# Side-chain changes in a minibinder for the accessory protein TnpB

The target is the IS66 family insertion sequence element accessory protein TnpB, or possibly one domain of it.

Target sequence: MIRVDSIWLATEPMDMRAGTETALARVVAVFGAANPHCAYLFANRRANRMKVLVHDGVGIWLAARRLNQGRFFWPGVRHGSEVELDAEQLQALVLGLPWQRVGAGGIISVL

Starting minibinder: DEDDNEFEVDIRREGKRLYVTVEAVGGDSFSRRAYYFLLFLLFSAFPNYSLVDFRPDSGSVFTAEYELRD

Modelled complex:
């Protein structure tokens, strides 16, 4: 069974032409390692395309997603180089919805 | 081939239904790789949805339908 325990997002853009090996190298550069049962999220500078690299404990796979209109709500570098997401935040993010709003806990600016 | 683990994904939500289309990039074994991605969506991104239907549309493309459980 595929299990993902942690979801991590890189705030710095990645070239969306990156394949699996290039994306894996980027995961190691940003997060220090590609840990099993983790998902790692990247977007291009325009944040209209994203890729998710998943280490499922057995192997690596890469999923690409594009919005037809609009942009993903990708946090800027002022949030650090990496941000951890929970499942509800990931769901909102991949649907192109705001996910850092009030009600998620912690200190969040109302926009 | 290492690049055969890449997918193009389209996600559309309509009410309680979630329609996911997955295409294996350069792939010749799309069903296994797409199945792993569907499990990721089900358990990690959309834990409140259940798989309702899974249909191969072509040799390298399939569509899955999910329904909100909660």
């Amino acid at each position: 069974m595929i299990r993902v325990d942690s979801i991590w997002l890189a705030t710095e853009p990645m070239d969306m032409r990156a394949g699996t090996e290039t994306a894996l190298a980027r995961v190691v550069a940003v997060f220090g390692a590609a840990n099993p049962h983790c998902a790692y999220l990247f977007a291009n500078r325009r944040a209209n395309r994203m890729k998710v690299l998943v280490h499922d404990g057995v192997g690596i796979w890469l999923a690409a997603r594009r919005l037809n209109q609009g942009r993903f709500f990708w946090p800027g570098v002022r949030h650090g180089s990496e941000v951890e997401l929970d499942a509800e935040q990931l769901q909102a993010l991949v649907l192109g919805l705001p996910w850092q709003r009030v009600g998620a806990g912690g200190i969040i600016s109302v926009l | 081939d290492e690049d055969d683990n890449e997918f193009e994904v389209d996600i559309r939500r309509e009410g309680k239904r979630l329609y996911v289309t997955v295409e294996a990039v350069g792939g010749d074994s799309f069903s296994r790789r797409a199945y792993y991605f569907l499990l990721f969506l089900l358990f990690s991104a959309f834990p409140n949805y259940s798989l309702v239907d899974f249909r191969p549309d072509s040799g390298s493309v399939f569509t899955a339908e999910y329904e909100l459980r909660d």

All structures and binding outcomes described here were predicted by computation rather than measured.

## The first strand and the loop after the helix

The first variant, F7→I/V9→I/F46→Y, was expected to be a weaker binder than its parent, the starting design. Binder F7 and V9, in the first strand, had formed backbone hydrogen bonds with the target strand carrying L62 and A64. F7 had also rested against target W61, while loop residue F46 touched target Q91, V94 and L95. The variant could not be placed reliably on the target, and no single change could be blamed.

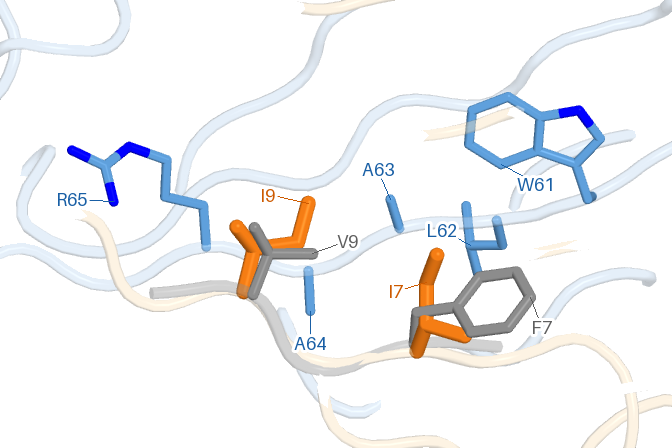
F7→I and V9→I near target W61 to R65, with old side chains in gray, new ones in orange and target residues in blue. Each close-up shows one of several predicted models, with close polar atoms joined by dashes; a bond that most other predictions lack is treated as absent in the text.

N48→S left the predicted binding about the same. In the loop after the binder's helix, N48 had hydrogen-bonded to target Q91, whereas the shorter serine found no lasting partner. Binder N5 also lost its packing against target W61. The starting design remained the parent.

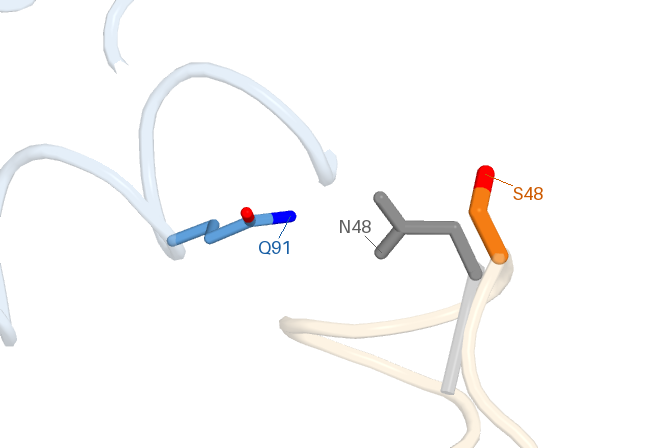
N48→S beside target Q91.

Nor was N5→D expected to be a stronger or weaker binder. Just ahead of the first strand, binder N5 had hydrogen-bonded to the backbones of target I60 and L62 and leaned on W61. Aspartate, whose side chain lacks the amide's hydrogen bond donor, only grazed these residues and target T20. The contacts did not explain why this cost so little, and the change was not kept.

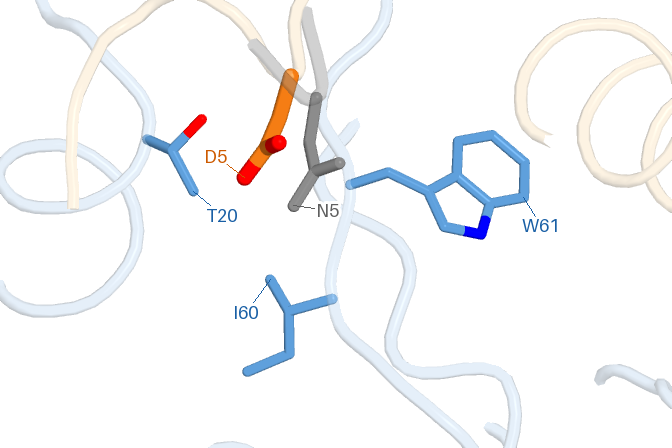
N5→D near target T20, I60 and W61.

With T21→I/Y36→N, a weaker binder was expected. Binder T21, in the second strand, had no regular contact with the target, but Y36 in the helix had lain against target I2. Replacing its ring with a small amide may have removed useful nonpolar surface, although the variant gave no dependable complex in which to check. It was dropped.

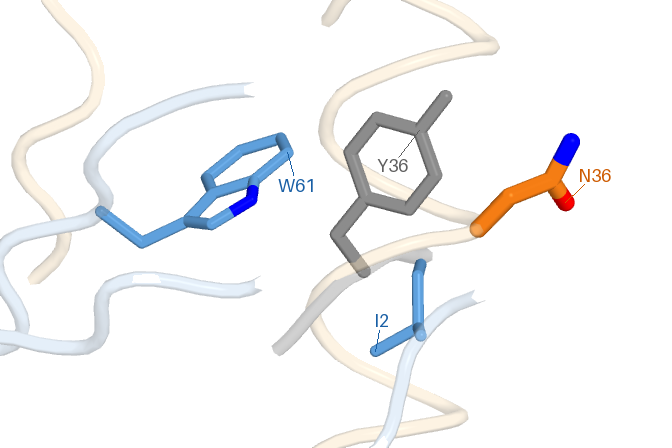
Y36→N near target I2 and W61.

E8→L/S44→H/P47→E was expected to bind about as well as the parent, which stayed in place. Binder position 8 only brushed target A64 with either side chain. In the helix, H44 packed against target V4 and hydrogen-bonded to its backbone, where serine had hardly reached. Meanwhile, E47 loosened the contact that the loop's proline had made with target A87, so a gain and a loss may have cancelled.

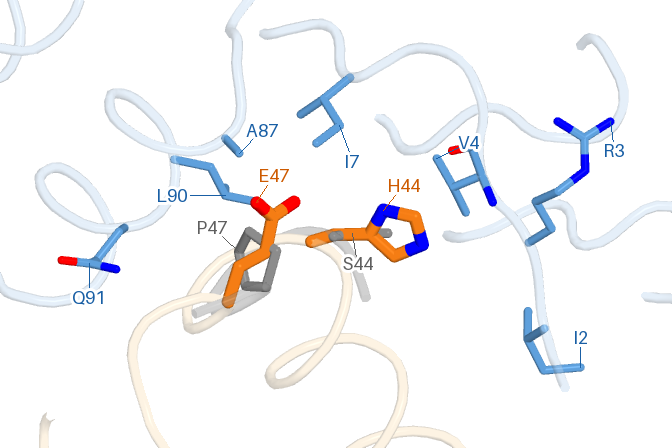
S44→H and P47→E near target V4, A87, L90 and Q91.

The variant D3→E/V9→K was expected to be a weaker binder and was discarded. Binder D3 had merely skimmed target G19 and T20, while V9 had paired through its backbone with target A64. A long, charged lysine might fit poorly in this alanine-rich stretch of the target, but that was only an inference, since no trustworthy bound structure emerged.

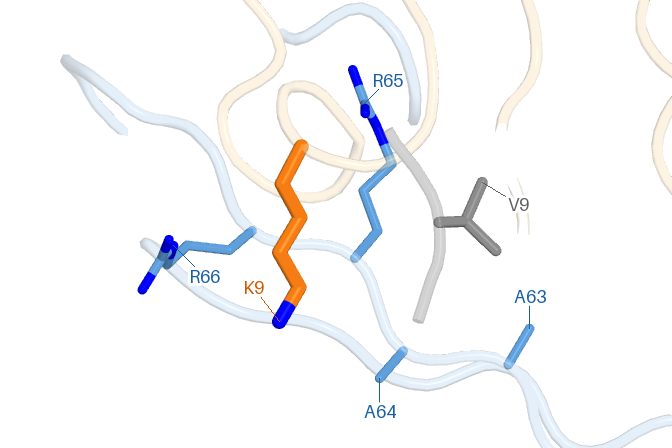
V9→K near target A63 to R66, with the variant laid onto the earlier design's pose.

## The helix face toward target I2 and W61

G26→D/F40→S was expected to be a stronger binder and became the parent. Binder loop position 26 had no stable target contact before or after. In the helix, F40 had packed among target V4, A39, V52, V54 and W61, whereas S40 touched target I2 and hydrogen-bonded to its backbone.

The binder also shifted, bringing its R13 against target L97, A34 against W61 and F37 against I2. It gave up the salt bridge from its E6 to target K51, along with the packing of Y36 on target I2 and F37 on target A63. The smaller residue may have let the helix settle differently, though neither change was tested alone.

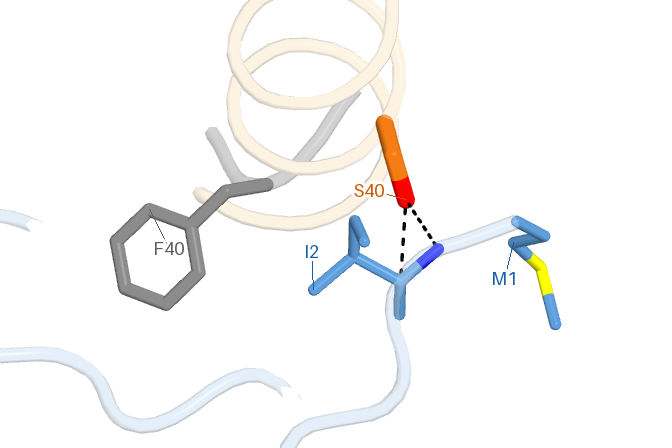
F40→S beside target M1 and I2, with the old binder laid onto the new pose.

A34→S was expected to be a much weaker binder and was not kept. In the new arrangement, the methyl group of binder A34 had sat against target W61. Adding just a hydroxyl left no convincing bound structure, suggesting that this spot beside the indole ring needed a small, nonpolar side chain.

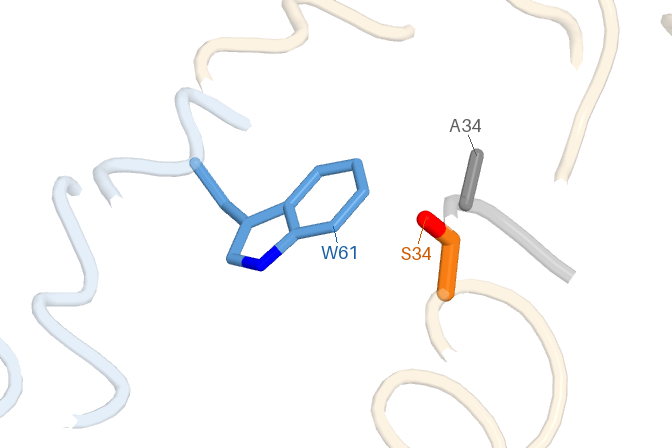
A34→S beside target W61.

For E8→R/R33→Y, too, a far weaker binder was expected. Binder E8 had scarcely met target A64, but helix residue R33 had packed against target W61. A rigid ring may not have followed the tryptophan surface as arginine's flexible chain did, or the charge reversal at position 8 may have mattered. The prediction settled on no clear placement, and the parent stood.

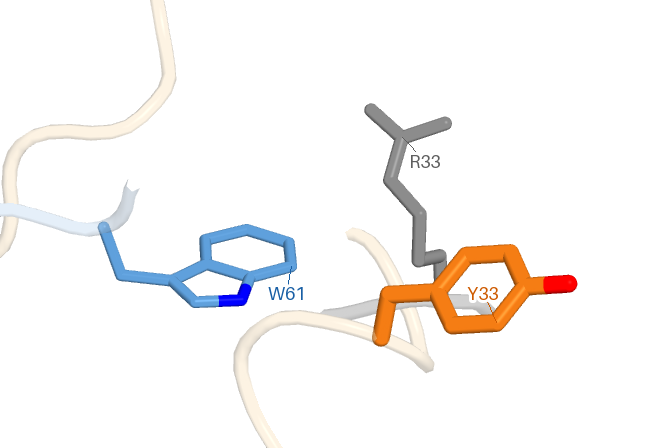
R33→Y beside target W61.

## The loops and strands around the helix

Tried again on the current parent, N48→S was expected to give a stronger binder and was carried forward. Serine kept both the backbone and side-chain hydrogen bonding to target Q91, though not the asparagine's packing. Binder I11 gained contact with target L95, and S40 with target M1. The same change had been neutral earlier, so its value apparently depended on how the binder sat.

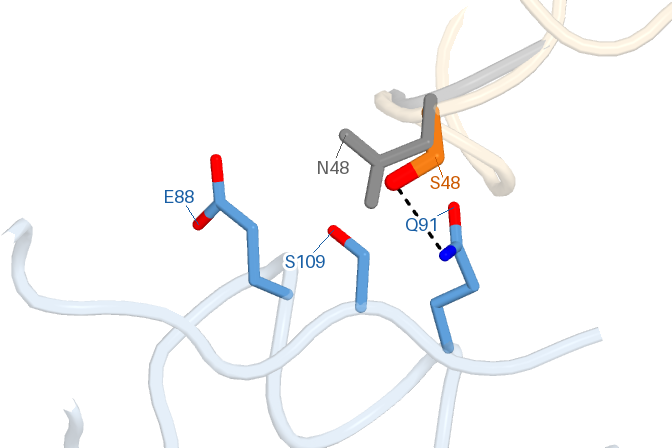
N48→S near target E88, Q91 and S109.

D4→A/V9→I/F46→L became the next parent, as it was expected to be a stronger binder. Binder position 4 still only brushed target W61. I9 retained the backbone pairing with target A64 and, being slightly larger than valine, also packed against A63. L46 largely withdrew from target Q91, while binder A45 gained contact with target L90. The recent contacts of binder I11 with target L95 and S40 with M1 disappeared. Isoleucine plausibly filled the space better, but it had also appeared in the weaker first variant and could not be credited alone.

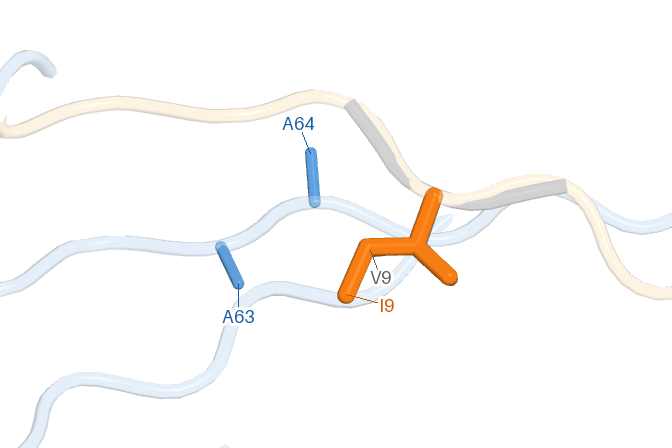
V9→I beside target A63 and A64.

A much weaker binder was expected from R13→L/L18→F, which was set aside. Binder position 13 made no lasting target contact in either this parent or the variant. L18, in the second strand, had packed against target L95, and the bulkier phenylalanine lost that contact. The binder moved, pulling its N5 and R33 off target W61 and breaking the hydrogen bond from S40 to target I2. New packing of binder I11 on target L95, R33 on I2 and F37 on V4 apparently did not compensate.

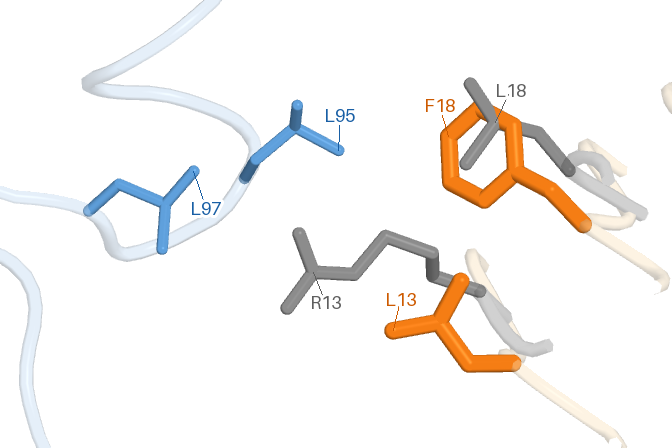
L18→F and R13→L near target L95 and L97.

D28→K/D70→Q was expected to be a stronger binder and was adopted. Neither binder loop position held a steady target contact before or after, so the contacts offered no explanation. Together, the changes made an acidic binder less negative, which might have played a part.

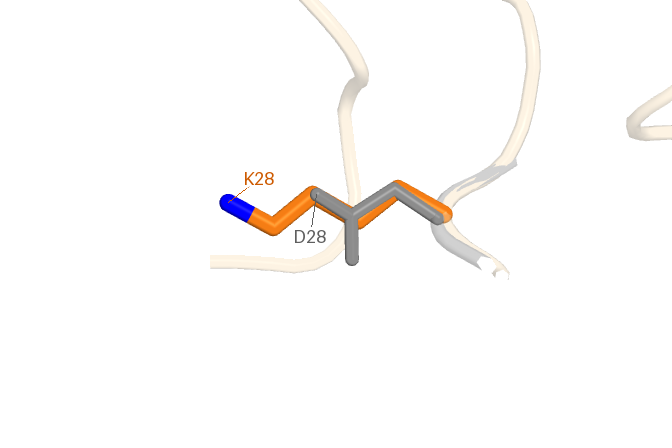
D28→K, with no target residue close enough to be drawn.

## The helix and the residues facing target A87 to L95

L18→S/A45→E/P47→D was expected to be a far weaker binder, with no reliable position on the target. Binder L18 had touched target L95, A45 had touched L90, and P47 had rested against A87, E88 and Q91. All these nonpolar side chains became polar or charged, and the aspartate might also have been repelled by target E88. The parent was retained.

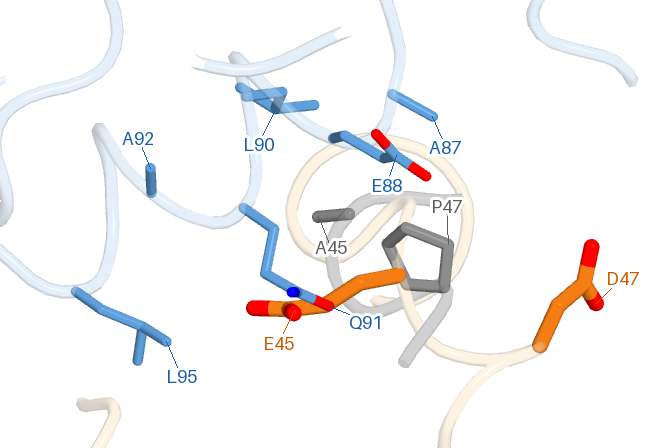
A45→E and P47→D near target A87, E88, L90 and Q91, with the variant laid onto the earlier design's pose.

The variant E8→A/A45→L was also expected to be a much weaker binder and was dropped. In this parent, binder E8 formed a salt bridge with target R49, which alanine could not make. L45 still packed against target L90, and binder I11 regained target L95. Either the lost charge pair or crowding by the larger leucine could have been responsible.

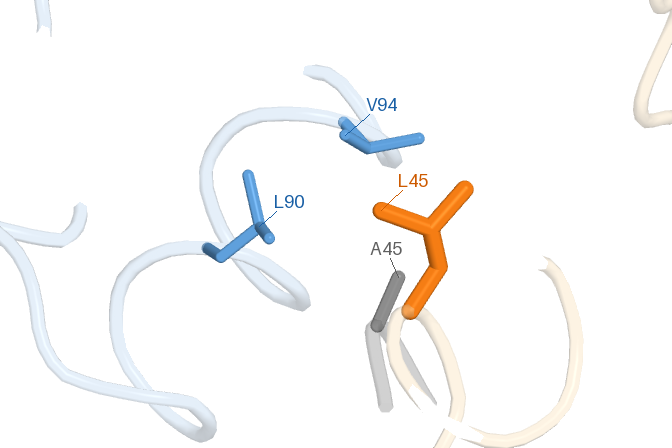
A45→L near target L90 and V94.

I11→A/F37→N was expected to bind far more weakly, leaving the parent unchanged. Binder I11 had packed against target R65, which alanine hardly reached. F37 had spanned target I2, V54 and W61, whereas asparagine lost V54, which binder L41 picked up. Binder N5 also lost its hydrogen bonds to target T20 and I60 and its contact with W61. Shrinking both hydrophobic side chains probably loosened the fit beyond the changed positions.

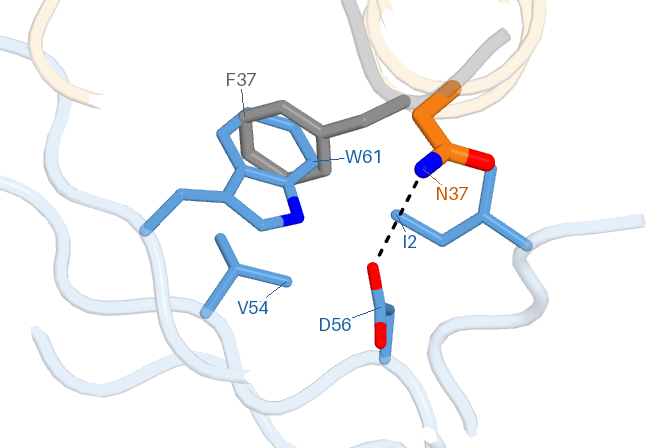
F37→N near target I2, V54, D56 and W61.

With L46→N/S48→Y, the expectation was a much weaker binder, and the changes were not kept. Binder position 46 remained at the fringe of target Q91. Tyrosine gave up serine's hydrogen bonds to Q91 and lay against target I108 instead. Although binder F7 gained target A63 and I11 gained L95, A45 left target L90, and N5 left T20 and W61. The large ring may have displaced the loop.

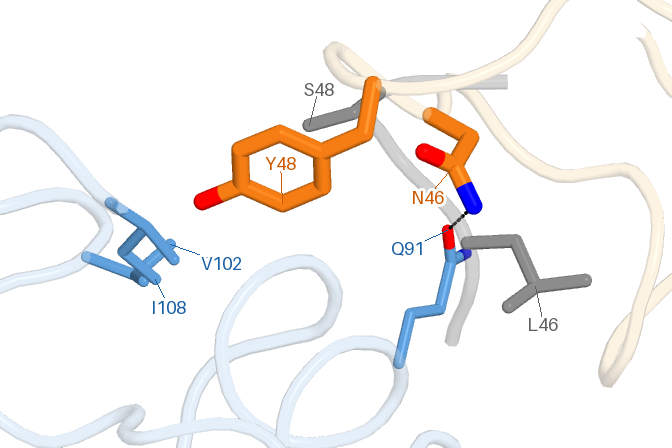
S48→Y and L46→N near target Q91, V102 and I108, with the old binder laid onto the new pose.

S44→I was expected to be a stronger binder and was kept. Binder S44 had only grazed target V4 and A87, but isoleucine packed against V4, and binder Y36 gained a hydrogen bond to the backbone of target M1. Histidine had also reached V4 in an earlier, neutral variant with other changes, so the benefit may have reflected isoleucine's nonpolar shape, the shifted helix or both.

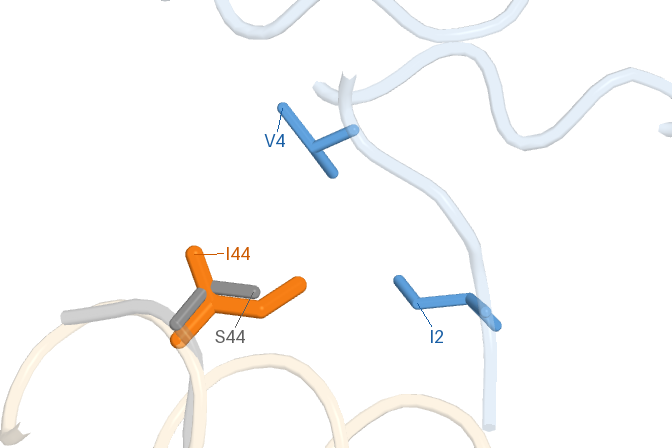
S44→I near target I2 and V4.

## The whole interface

This last variant was the best overall and was expected to be a far stronger binder than the start, with a confidently predicted interface. It carried D4→A/V9→I/G26→D/D28→K/F40→S/S44→I/F46→L/N48→S/D70→Q.

Final minibinder: DEDANEFEIDIRREGKRLYVTVEAVDGKSFSRRAYYFLLSLLFIALPSYSLVDFRPDSGSVFTAEYELRQ

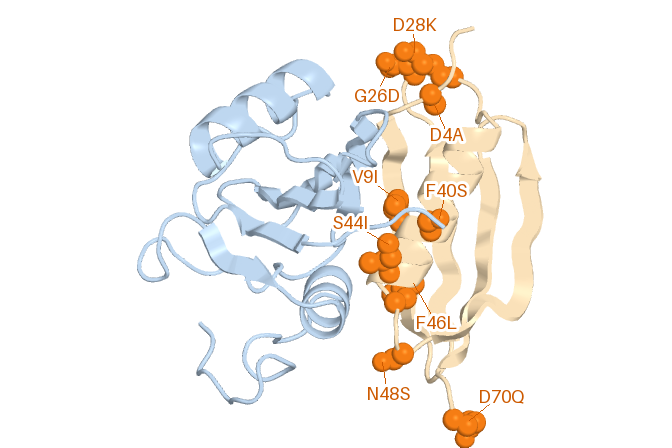
The whole final complex, with the target in pale blue, the binder in pale orange and side chains that differ from the start as orange spheres.

The predictions favored a binder that paired its backbone with target L62 and A64 through N5, F7 and I9, with I9 also covering target A63 and I11 meeting R65. Target W61 was surrounded by binder N5, F7, R33, a small nonpolar A34 and an aromatic F37. Along the target's N-terminus, the favored helix offered Y36 and F43 for packing, a small hydrogen-bonding S40 beside target I2, and a hydrophobic I44 against target V4.

At target A87 to L95, the predictions favored compact nonpolar side chains at binder L18, A45 and P47, with a small polar S48 for target Q91. They disfavored serine at binder position 34 and, less certainly because the changes came in groups, lysine at 9, tyrosine at 33, small polar replacements for L18, Y36 or F37, and larger side chains at 18, 45 or 48.